How does a small protein hold a patch that is greasy in one place and charged in the next? This site on the transposase IS110-like N-terminal domain-containing protein mixes nonpolar side chains with positive and negative ones, and also exposes backbone in its loops. A binder must cover the greasy parts, answer each charge with its opposite, and satisfy the polar backbone. The binder here is a nanobody, a single antibody domain that reaches its target mainly through three loops, CDR1, CDR2 and CDR3. Everything said here about structure and binding is computed, not measured.

Target sequence: MKYVGIDVHKKMCQAAVLDEDGELLDQIRFLNEKEEIKDFAMKLLTFRDDVKAVVESTGNLWIQIHDILEKFGFEVSLSNPGKTRLIAEAKNKTDKVDAKILARLLRADMLFTCYVPGEEIRNRREFLRHRLNLVKMRTMVKNRIHSLLDKYTLRSPHNSWTKKWVA
Starting nanobody: QVQLQESGGGLVQAGGSLRLSCAASGRTIRNFVMGWYRQAPGKERELVATITIDDEEFYADSVRGRFTIARDNAKNTVYLQMNSLNPEDTAVYYCNAKRSATRDGERRNYWGQGTQVTVSS

The two are predicted to dock like this:
């Protein structure tokens, strides 16, 4: 079993790889870009052993690397930053959590991980949000037209959006 | 549980071609990342090619443009077409199947027993 901690930032990722004895095998820096992440995944595939990985990031910066690594068959968890910091302060007497600390906590089974919905569910949620925004924009346009009609007393006795009015 | 059986290895002259097959049984390979690895005498096992669950193909630099990995989910088989072979390609070739452990205690990593490929000058 190899343990990989990944600290994800806007432009860069830092990874640390431990063996089952907790010895640091490698530290890897790469750009937070699709092709660099694939190259990193290829390096992980050189290990004969199973690989467990944990990702920590702010906001949604984890999505691309998580999804790519899962397509390469790796088990990837998302750490809870607040709980991870508390554990790191209690056990390692540090307020700084980097890729090495993430890998150590993952190996020790001391991480509290977050649920990650599948890519299909995440994509459906994003599509629905976009549809709702378009509906809101349509309503805003209708209200603006309605307000202009009211200003000039051009409003019909029927709803201004009915077939009877606009036809 | 997945069992992997490689075939198609053998002796071939430099510049020749071989096609390796890896037949899977027990489970469909549809949701597995499939790969070919090789181990030459006295060397560590190295990645040759991999194909993701989305059928995206990746190759080691030493084989790029000469080898092609392919998946046939209907036959539950993965292939490695090896062209323009040279003596440096001589190794035992191993099939591998990987998947994320998303179900109760499922094994994530399976290896075949290997098939010998020998390329003579």
């Amino acid at each position: 079993m190899k343990y990989v901690g990944i600290d994800v930032h806007k432009k860069m990722c830092q990874a640390a790889v431990l063996d089952e004895d907790g010895e640091l095998l490698d530290q890897i820096r790469f750009l937070n870009e699709k092709e660099e992440i694939k190259d990193f995944a290829m390096k992980l595939l050189t290990f004969r052993d199973d690989v467990k990985a944990v990702v920590e990031s702010t906001g949604n910066l984890w999505i691309q690397i998580h999804d790519i690594l899962e397509k390469f068959g790796f088990e990837v968890s998302l750490s809870n930053p607040g709980k991870t910091r508390l554990i790191a302060e209690a056990k390692n007497k540090t307020d700084k959590v980097d890729a090495k600390i993430l890998a150590r906590l993952l190996r020790a089974d001391m991480l509290f991980t977050c649920y990650v919905p599948g890519e299909e569910i995440r994509n459906r949620r994003e599509f629905l949000r976009h549809r709702l925004n378009l509906v809101k924009m349509r309503t805003m346009v209708k209200n603006r037209i309605h307000s202009l009609l009211d200003k000039y007393t051009l409003r019909s006795p029927h709803n201004s959006w009915t077939k009877k009015w606009v036809a | 549980q997945v069992q992997l059986q490689e075939s198609g290895g053998g002796l071939v002259q430099a510049g020749g071609s071989l096609r390796l097959s890896c037949a899977a049984s027990g489970r469909t390979i549809r949701n597995f990342v499939m790969g070919w690895y090789r181990q030459a005498p006295g060397k560590e096992r190295e990645l040759v090619a991999t194909i993701t669950i989305d059928d995206e193909e990746f190759y080691a630099d030493s084989v790029r443009g000469r080898f092609t990995i392919a998946r046939d989910n209907a036959k539950n088989t993965v292939y490695l077409q090896m062209n323009s072979l040279n003596p440096e390609d001589t190794a035992v070739y191993y099939c591998n199947a990987k998947r994320s452990a998303t179900r109760d205690g499922e094994r994530r990593n399976y290896w075949g027993q290997g098939t010998q490929v020998t390329v003579s000058s």

Residues are numbered sequentially along each chain. In the starting model, the binder's CDR2 does much of the work: Phe58 covers the target's Lys38, Met42 and Phe72, while Asp54 and Glu56 form salt bridges with the target's Lys71 and Lys38. From CDR3, the binder's Arg108 pairs with the target's Glu75, and Asn109 hydrogen-bonds to the target's Asp50 and to the backbone of its Arg48. This design is the first baseline.

I'd be much obliged if you could tell me whether F58N/S100A/N109A, one mutation in CDR2 and two in CDR3, improves the affinity of this binder for the target.

Prediction: No, affinity is about steady, and the baseline stays. Asn58 still touches the target's Met42 and Phe72 but leaves Lys38. Ala109 loses the hydrogen bonds to Arg48 and Asp50, while Ala100 settles against Gly73. Binder Thr50 gains contact with Met42 and Phe72, which may offset some of the loss.

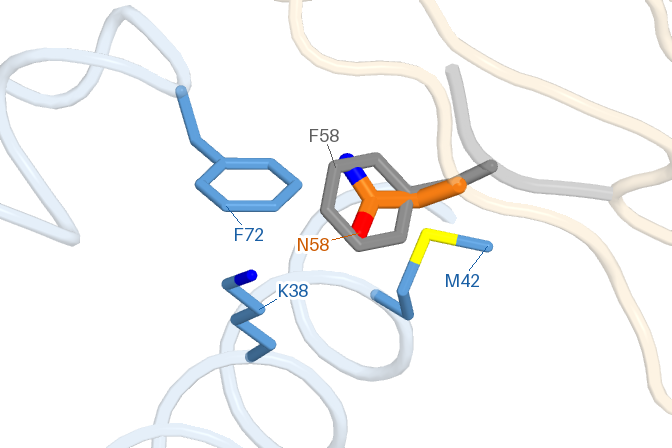
Close-up of F58N with the target's Lys38, Met42 and Phe72; the old side chain is gray, the new one orange and the target blue. In every panel, a dashed line is a polar contact in that particular model; the description keeps to bonds found in a majority of the models.

Good or bad for binding: D54N/R99P/A101T, with position 54 in CDR2 and the others in CDR3?

Prediction: Bad; the variant is expected to bind less well, so the baseline stays. Asp54 packs against the target's Lys71 and forms a salt bridge with it, whereas Asn54 hardly makes contact. Asparagine is uncharged, so the lost attraction probably contributes. Binder Thr52 also leaves Lys71. Positions 99 and 101 have little contact before or after.

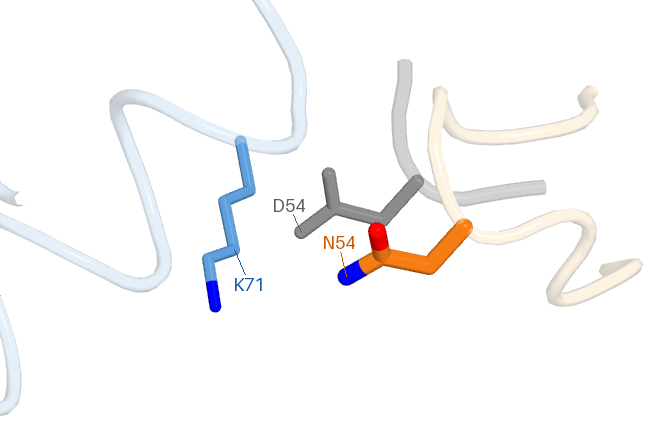
Close-up of D54N with the target's Lys71.

Could you be kind and say whether after V33I/F58I/K98N, one mutation in each CDR, the binder attaches to the target better than before?

Prediction: No, it is expected to attach far less well, and the baseline stays. Val33 sits on the target's Phe72, Phe58 covers Lys38, Met42 and Phe72, and Lys98 rests on Leu45. The variant's placement is too uncertain to read new contacts, so the cause stays open among the three.

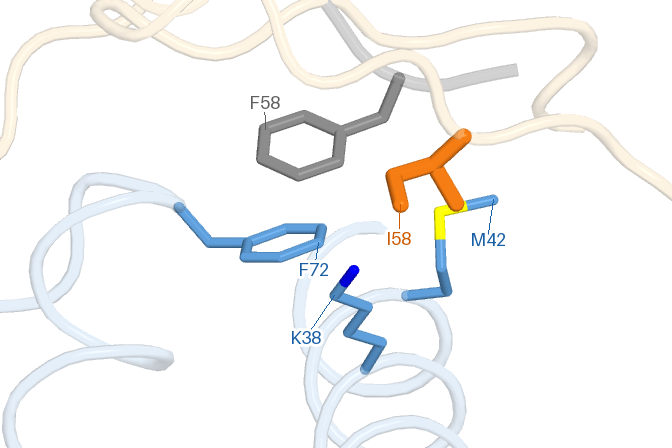
Close-up of F58I with the target's Lys38, Met42 and Phe72.

Assess whether the T52K/D54Y/R99S variant, changed twice in CDR2 and once in CDR3, is likely to gain or lose affinity for the target.

Prediction: Likely to lose affinity, and by a large margin; the baseline stays. Thr52 lies against the target's Lys71 and Phe72, and Asp54 pairs with Lys71. The mutations remove a negative charge and add a positive one close to that lysine, so repulsion is a plausible reason. No reliable pose is available to confirm it.

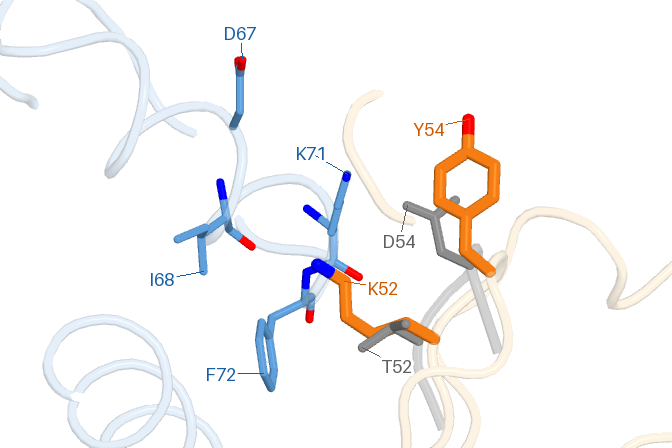
Close-up of D54Y and T52K, laid onto the earlier design's pose, with the target's Asp67, Ile68, Lys71 and Phe72.

Does I53E/R99A, one mutation in CDR2 and one in CDR3, improve the binder's affinity for the target?

Prediction: No, affinity is expected to drop, and the baseline stays. Ile53 has only a marginal contact with the target's Lys71, and Glu53 has no lasting one. Position 99 stays at the edge of Gly73 either way. A glutamate near a lysine might be expected to help, so the contacts don't explain this result.

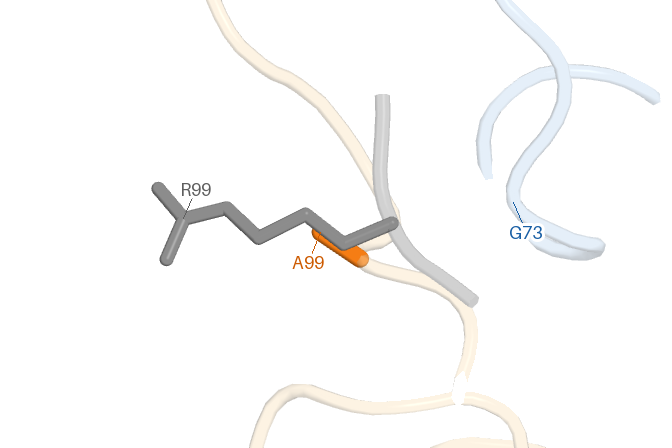
Close-up of R99A with the target's Gly73.

Good or bad for binding: T52N/E56W, both in CDR2?

Prediction: Bad, with a large modelled loss; the baseline stays. Thr52 packs against the target's Lys71 and Phe72, while Glu56 forms a salt bridge with Lys38. Tryptophan is neutral and cannot keep that bridge, which probably matters. The new arrangement is poorly defined, and the two mutations cannot be separated.

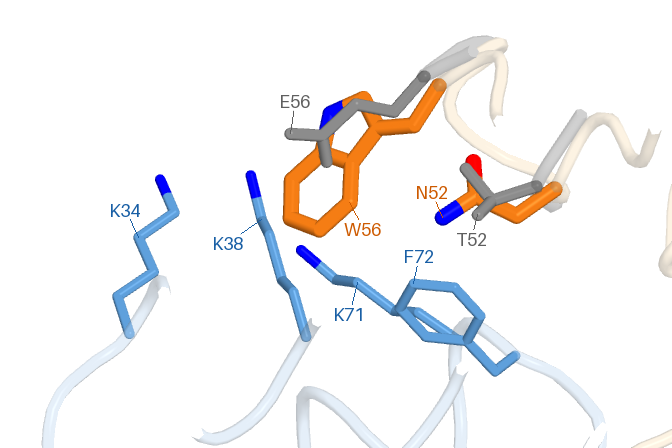
Close-up of E56W and T52N with the target's Lys34, Lys38, Lys71 and Phe72.

Could you say whether K98R/R108N/N109P, all in CDR3, makes the binder attach to the target better than before?

Prediction: Yes, it is expected to attach better, and this variant becomes the baseline. Lys98 touches only the target's Leu45; Arg98 packs on Gly73 and Phe74 and hydrogen-bonds to the backbone of Phe47 and Asp49. Arg108 gives up its salt bridge with Glu75, but Asn108 bonds with Asp50. Pro109 loses Asn109's hydrogen bonds yet packs on Arg48, Asp49 and Asp50. The new contacts plausibly outweigh the lost ones, though no single mutation can claim the gain.

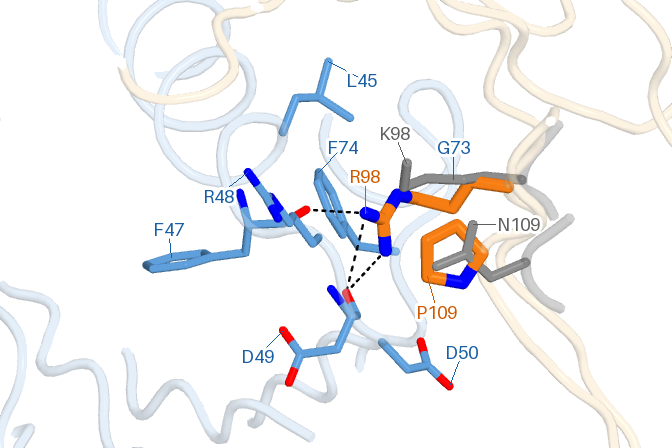
Close-up of K98R and N109P with the target's Leu45, Phe47, Arg48, Asp49, Asp50, Gly73 and Phe74.

Assess whether the T50A/P109A variant, changed in CDR2 and CDR3, is likely to gain or lose affinity for the target.

Prediction: Likely to lose affinity, so the baseline stays. Thr50 packs on the target's Leu45, which Ala50 hardly reaches. Pro109 covers Arg48, Asp49 and Asp50; Ala109 keeps only a hydrogen bond from its backbone to Asp50. Both replacements are smaller, so lost packing is a reasonable inference. Asn108 also loses its hydrogen bond to Asp50.

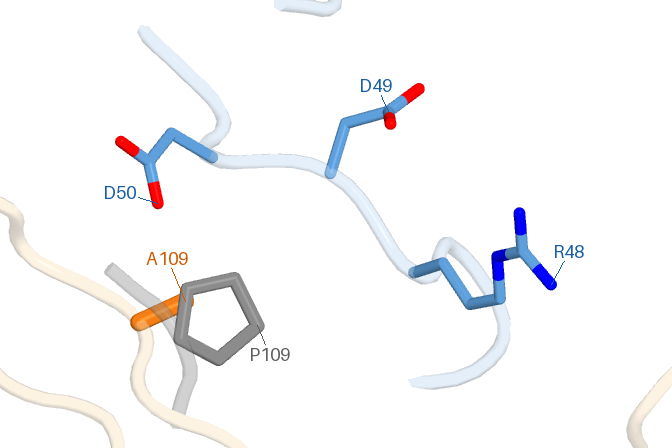
Close-up of P109A with the target's Arg48, Asp49 and Asp50.

Does R98K/R99L, a neighbouring pair in CDR3, improve the affinity of this binder for the target?

Prediction: No, affinity is expected to drop, and the baseline stays. Arg98 hydrogen-bonds to the backbone of the target's Phe47 and Asp49 and packs on Gly73 and Phe74. Lys98 keeps the positive charge but only the Gly73 contact, so charge alone seems insufficient here. Position 99 remains marginal, and binder Ser100 and Pro109 lose contacts with Phe74 and Asp49.

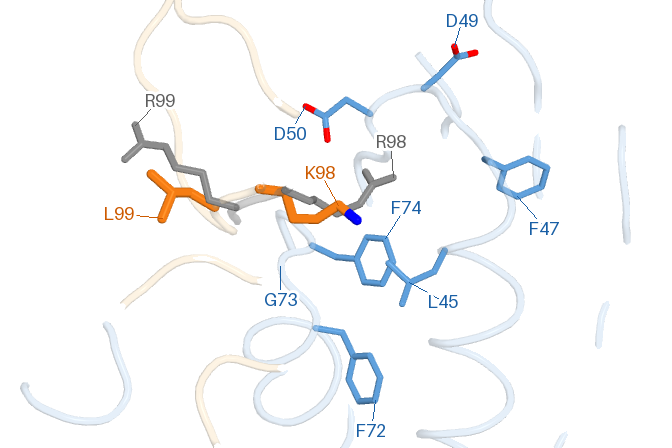
Close-up of R98K and R99L with the target's Leu45, Phe47, Asp49, Asp50, Phe72, Gly73 and Phe74.

Good or bad for binding: V33T/A101Y, in CDR1 and CDR3?

Prediction: Good; binding is expected to improve, and this variant becomes the baseline. Val33 packs on the target's Phe72 and Gly73. Thr33 stays on Phe72 and, being polar, also hydrogen-bonds to the backbone of Lys71, Phe72 and Gly73. Tyr101 makes no lasting contact, as Ala101 did not. Elsewhere, binder Glu44 gains a salt bridge with the target's Arg48, and Tyr37 packs on it. Credit remains shared.

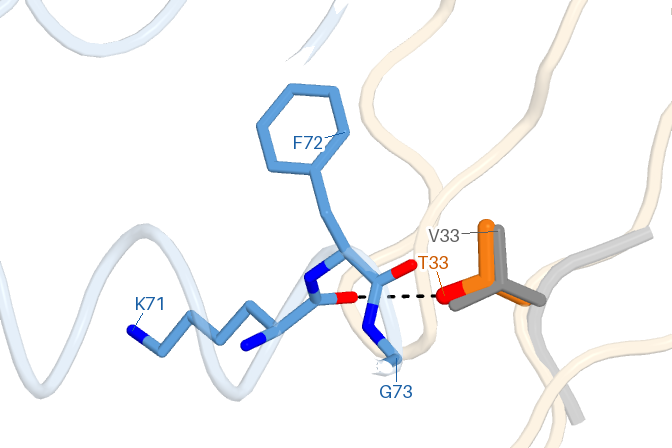
Close-up of V33T with the target's Lys71, Phe72 and Gly73.

After I53T/R99I, in CDR2 and CDR3, does the binder attach to the target better than before?

Prediction: No, about as before in the model, and the baseline stays. Ile53 packs on the target's Lys71 and shares a backbone-to-backbone hydrogen bond with it. Thr53 keeps the bond but not the packing. That surviving bond may help hold binding level. Residue 99 still only grazes Gly73, and binder Ser100 loses Phe74.

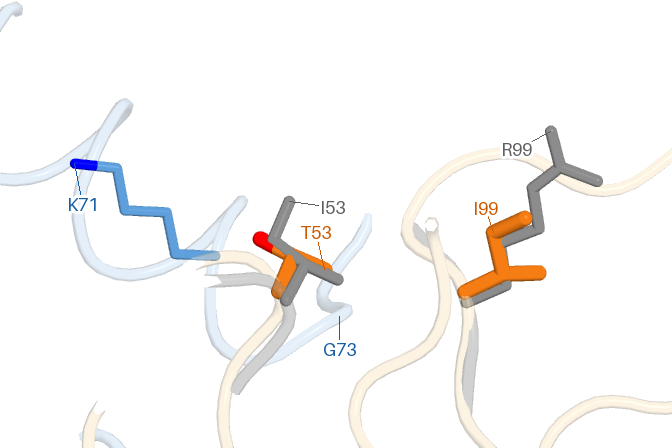
Close-up of I53T and R99I with the target's Lys71 and Gly73.

Assess whether the I53E/Y59W/R98M variant, with two mutations in CDR2 and one in CDR3, is likely to gain or lose affinity for the target.

Prediction: Likely to lose a great deal of affinity, so the baseline stays. Arg98 packs on the target's Leu45, Gly73 and Phe74 and hydrogen-bonds to the backbone of Asp49. Methionine's side chain cannot be expected to replace that bond well, a likely part of the loss. Ile53 holds Lys71, while Tyr59 only skirts Met42. The variant's own contacts are unclear.

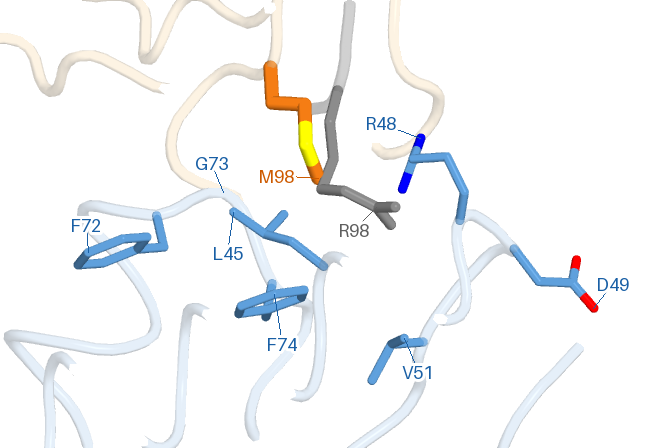
Close-up of R98M with the target's Leu45, Arg48, Asp49, Val51, Phe72, Gly73 and Phe74.

Does T33Y/T50M/D54E, one mutation in CDR1 and two in CDR2, improve the binder's affinity for the target?

Prediction: No, affinity is expected to drop sharply, and the baseline stays. Tyr33 packs on the target's Phe72 and Gly73 but loses Thr33's three hydrogen bonds to backbone. Met50 trades Leu45 for Phe72. Glu54 keeps the negative charge but loses Lys71, so the longer side chain may fit poorly. Binder Glu56 gains a salt bridge with Lys71, while Glu44 loses its own with Arg48.

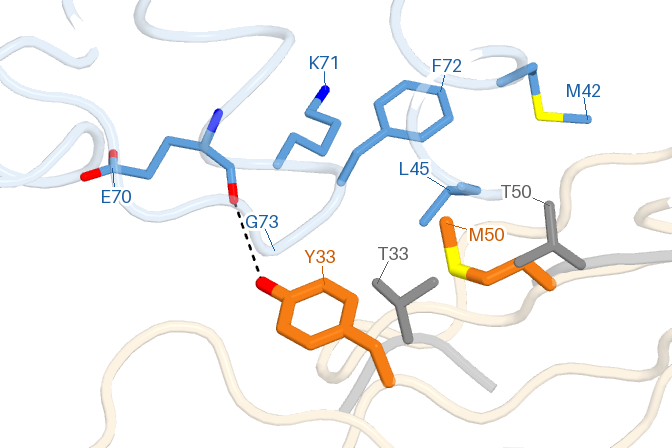
Close-up of T33Y and T50M with the target's Met42, Leu45, Glu70, Lys71, Phe72 and Gly73.

Good or bad for binding: F58I/R98Y/P109T, the first in CDR2 and the others in CDR3?

Prediction: Bad, with a large expected loss; the baseline stays. Three contact residues change together: Phe58 on the target's Lys38, Met42 and Phe72; Arg98 on Leu45, Gly73, Phe74 and the backbone of Asp49; and Pro109 on Asp49. Tyrosine lacks arginine's positive charge, which may contribute, but the uncertain pose leaves the cause unresolved.

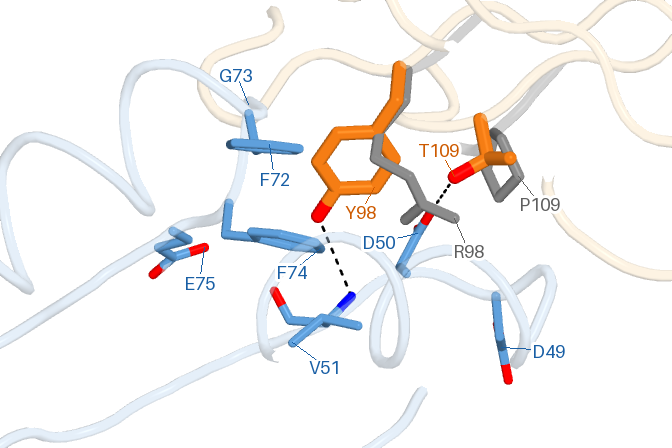
Close-up of R98Y and P109T with the target's Asp49, Asp50, Val51, Phe72, Gly73, Phe74 and Glu75.

Would the binder attach to the target better after T50D/I53V/N108G, two mutations in CDR2 and one in CDR3?

Prediction: No, it is expected to attach far less well, and the baseline stays. Asp50 still touches the target's Leu45, but a charge beside a nonpolar side chain is probably unfavorable. Val53 nearly loses Lys71, and Gly108 gives up Asn108's hydrogen bond and packing on Asp50. A new salt bridge from binder Arg107 to Asp50 does not rescue the prediction.

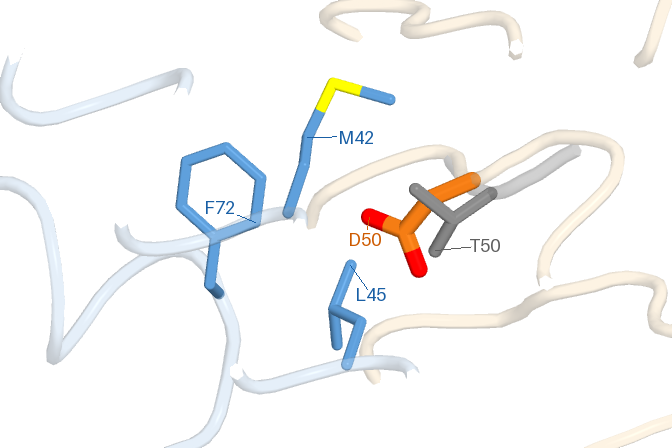
Close-up of T50D with the target's Met42, Leu45 and Phe72.

Is the T33A/Y59N/S100A variant, with one mutation in each CDR, likely to gain or lose affinity for the target?

Prediction: Likely to gain affinity, and this variant becomes the baseline. Ala33 gives up Thr33's hydrogen bonds but stays on the target's Phe72. Ala100 leaves Glu70 and Phe74, keeps Gly73 and adds a backbone-to-backbone hydrogen bond with it. Position 59 still only skirts Met42. Binder Tyr101 now packs on and hydrogen-bonds to Glu70, which may repay the losses, including Asp54's salt bridge with Lys71.

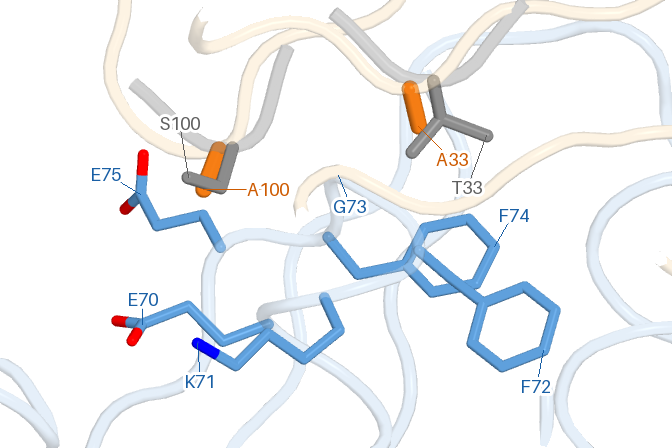
Close-up of S100A and T33A with the target's Glu70, Lys71, Phe72, Gly73, Phe74 and Glu75.

I'd be much obliged if you could tell me whether A33D/T50F/Y101K, one mutation in each CDR, improves the affinity of this binder for the target.

Prediction: No, affinity is expected to fall steeply, and the baseline stays. Ala33 rests on the target's Phe72, and Thr50 touches Met42, Leu45 and Phe72. Tyr101 hydrogen-bonds to Glu70 and packs on Glu70 and Glu75. Placing a charged Asp33 against Phe72 is a likely problem, but the pose is too unsure to test that.

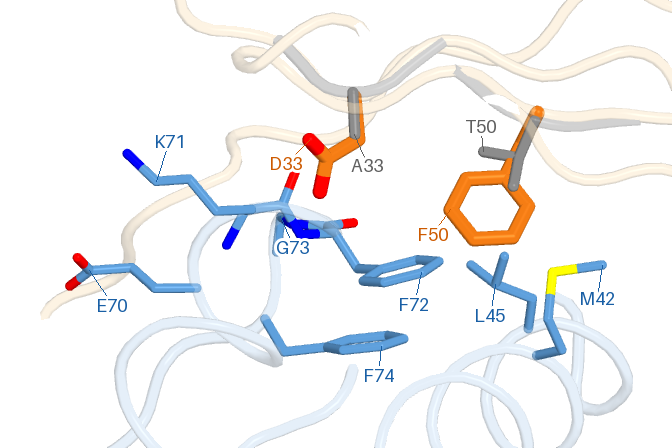
Close-up of T50F and A33D, laid onto the earlier design's pose, with the target's Met42, Leu45, Glu70, Lys71, Phe72, Gly73 and Phe74.

Good or bad for binding: A33I/Y101W/P109L, in CDR1 and, twice, in CDR3?

Prediction: Bad, with a large modelled loss; the baseline stays. Ile33 touches more of the target than Ala33, adding Lys71 and Gly73 to Phe72, and Leu109 stays on Asp49. Trp101, however, loses Glu70 and Glu75, so an aromatic ring alone seems insufficient there. Binder Ile53 also releases Lys71, and Ala100 loses its hydrogen bond with Gly73.

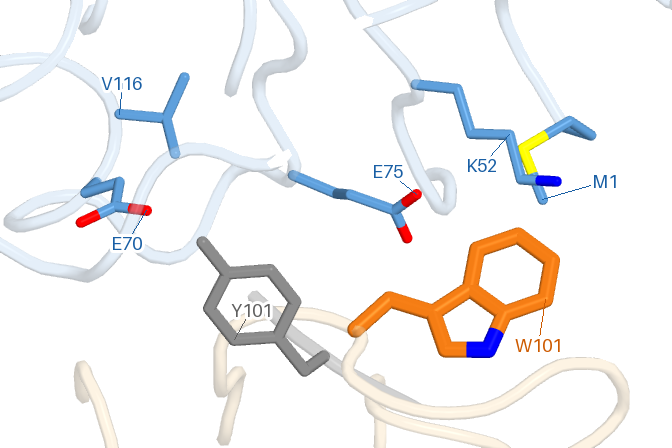
Close-up of Y101W with the target's Met1, Lys52, Glu70, Glu75 and Val116.

The best design overall is therefore the T33A/Y59N/S100A variant, built on the two earlier gains. It is predicted to bind far better than the starting nanobody.

Final nanobody: QVQLQESGGGLVQAGGSLRLSCAASGRTIRNFAMGWYRQAPGKERELVATITIDDEEFNADSVRGRFTIARDNAKNTVYLQMNSLNPEDTAVYYCNARRAYTRDGERNPYWGQGTQVTVSS

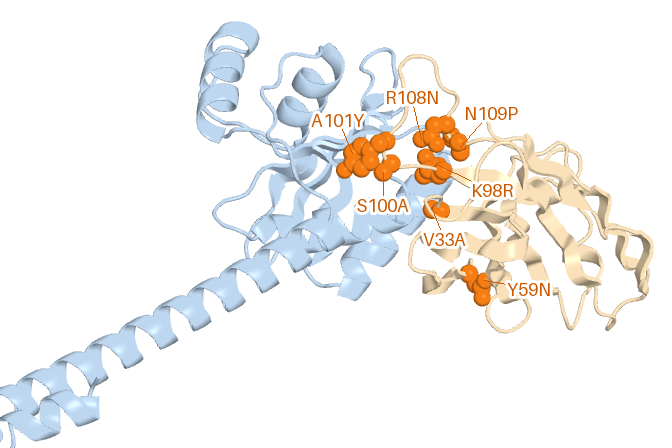
The whole final complex, with the target pale blue, the binder pale orange and the side chains that differ from the start shown as orange spheres.

What does this target want from a binder? Around its Phe72, the predictions favor a small, uncharged residue at binder position 33: Thr and then Ala appear in improved designs, while Ile, Tyr and Asp appear only in large losses. At position 50, Thr suits the patch of Met42, Leu45 and Phe72; every replacement tried there comes with a loss. Phe58 covers the same area, but its ring is not proven essential, since Asn58 occurs in a round that holds steady.

For the target's lysines, the predictions favor keeping acidic Asp54 near Lys71 and Glu56 on Lys38. Asp54's salt bridge is not indispensable, however, because the final design lacks it. In CDR3, Arg98 is the best-supported choice for reaching the backbone of Asp49, with Asn108 on Asp50, Pro109 on Asp49 and Tyr101 on Glu70 and Glu75. Position 99 has little contact whatever it carries.

What the predictions advise against is bulk or charge at positions 33 and 50, and loss of arginine at 98. Because mutations always come in groups, these are leads to test one at a time, not settled rules.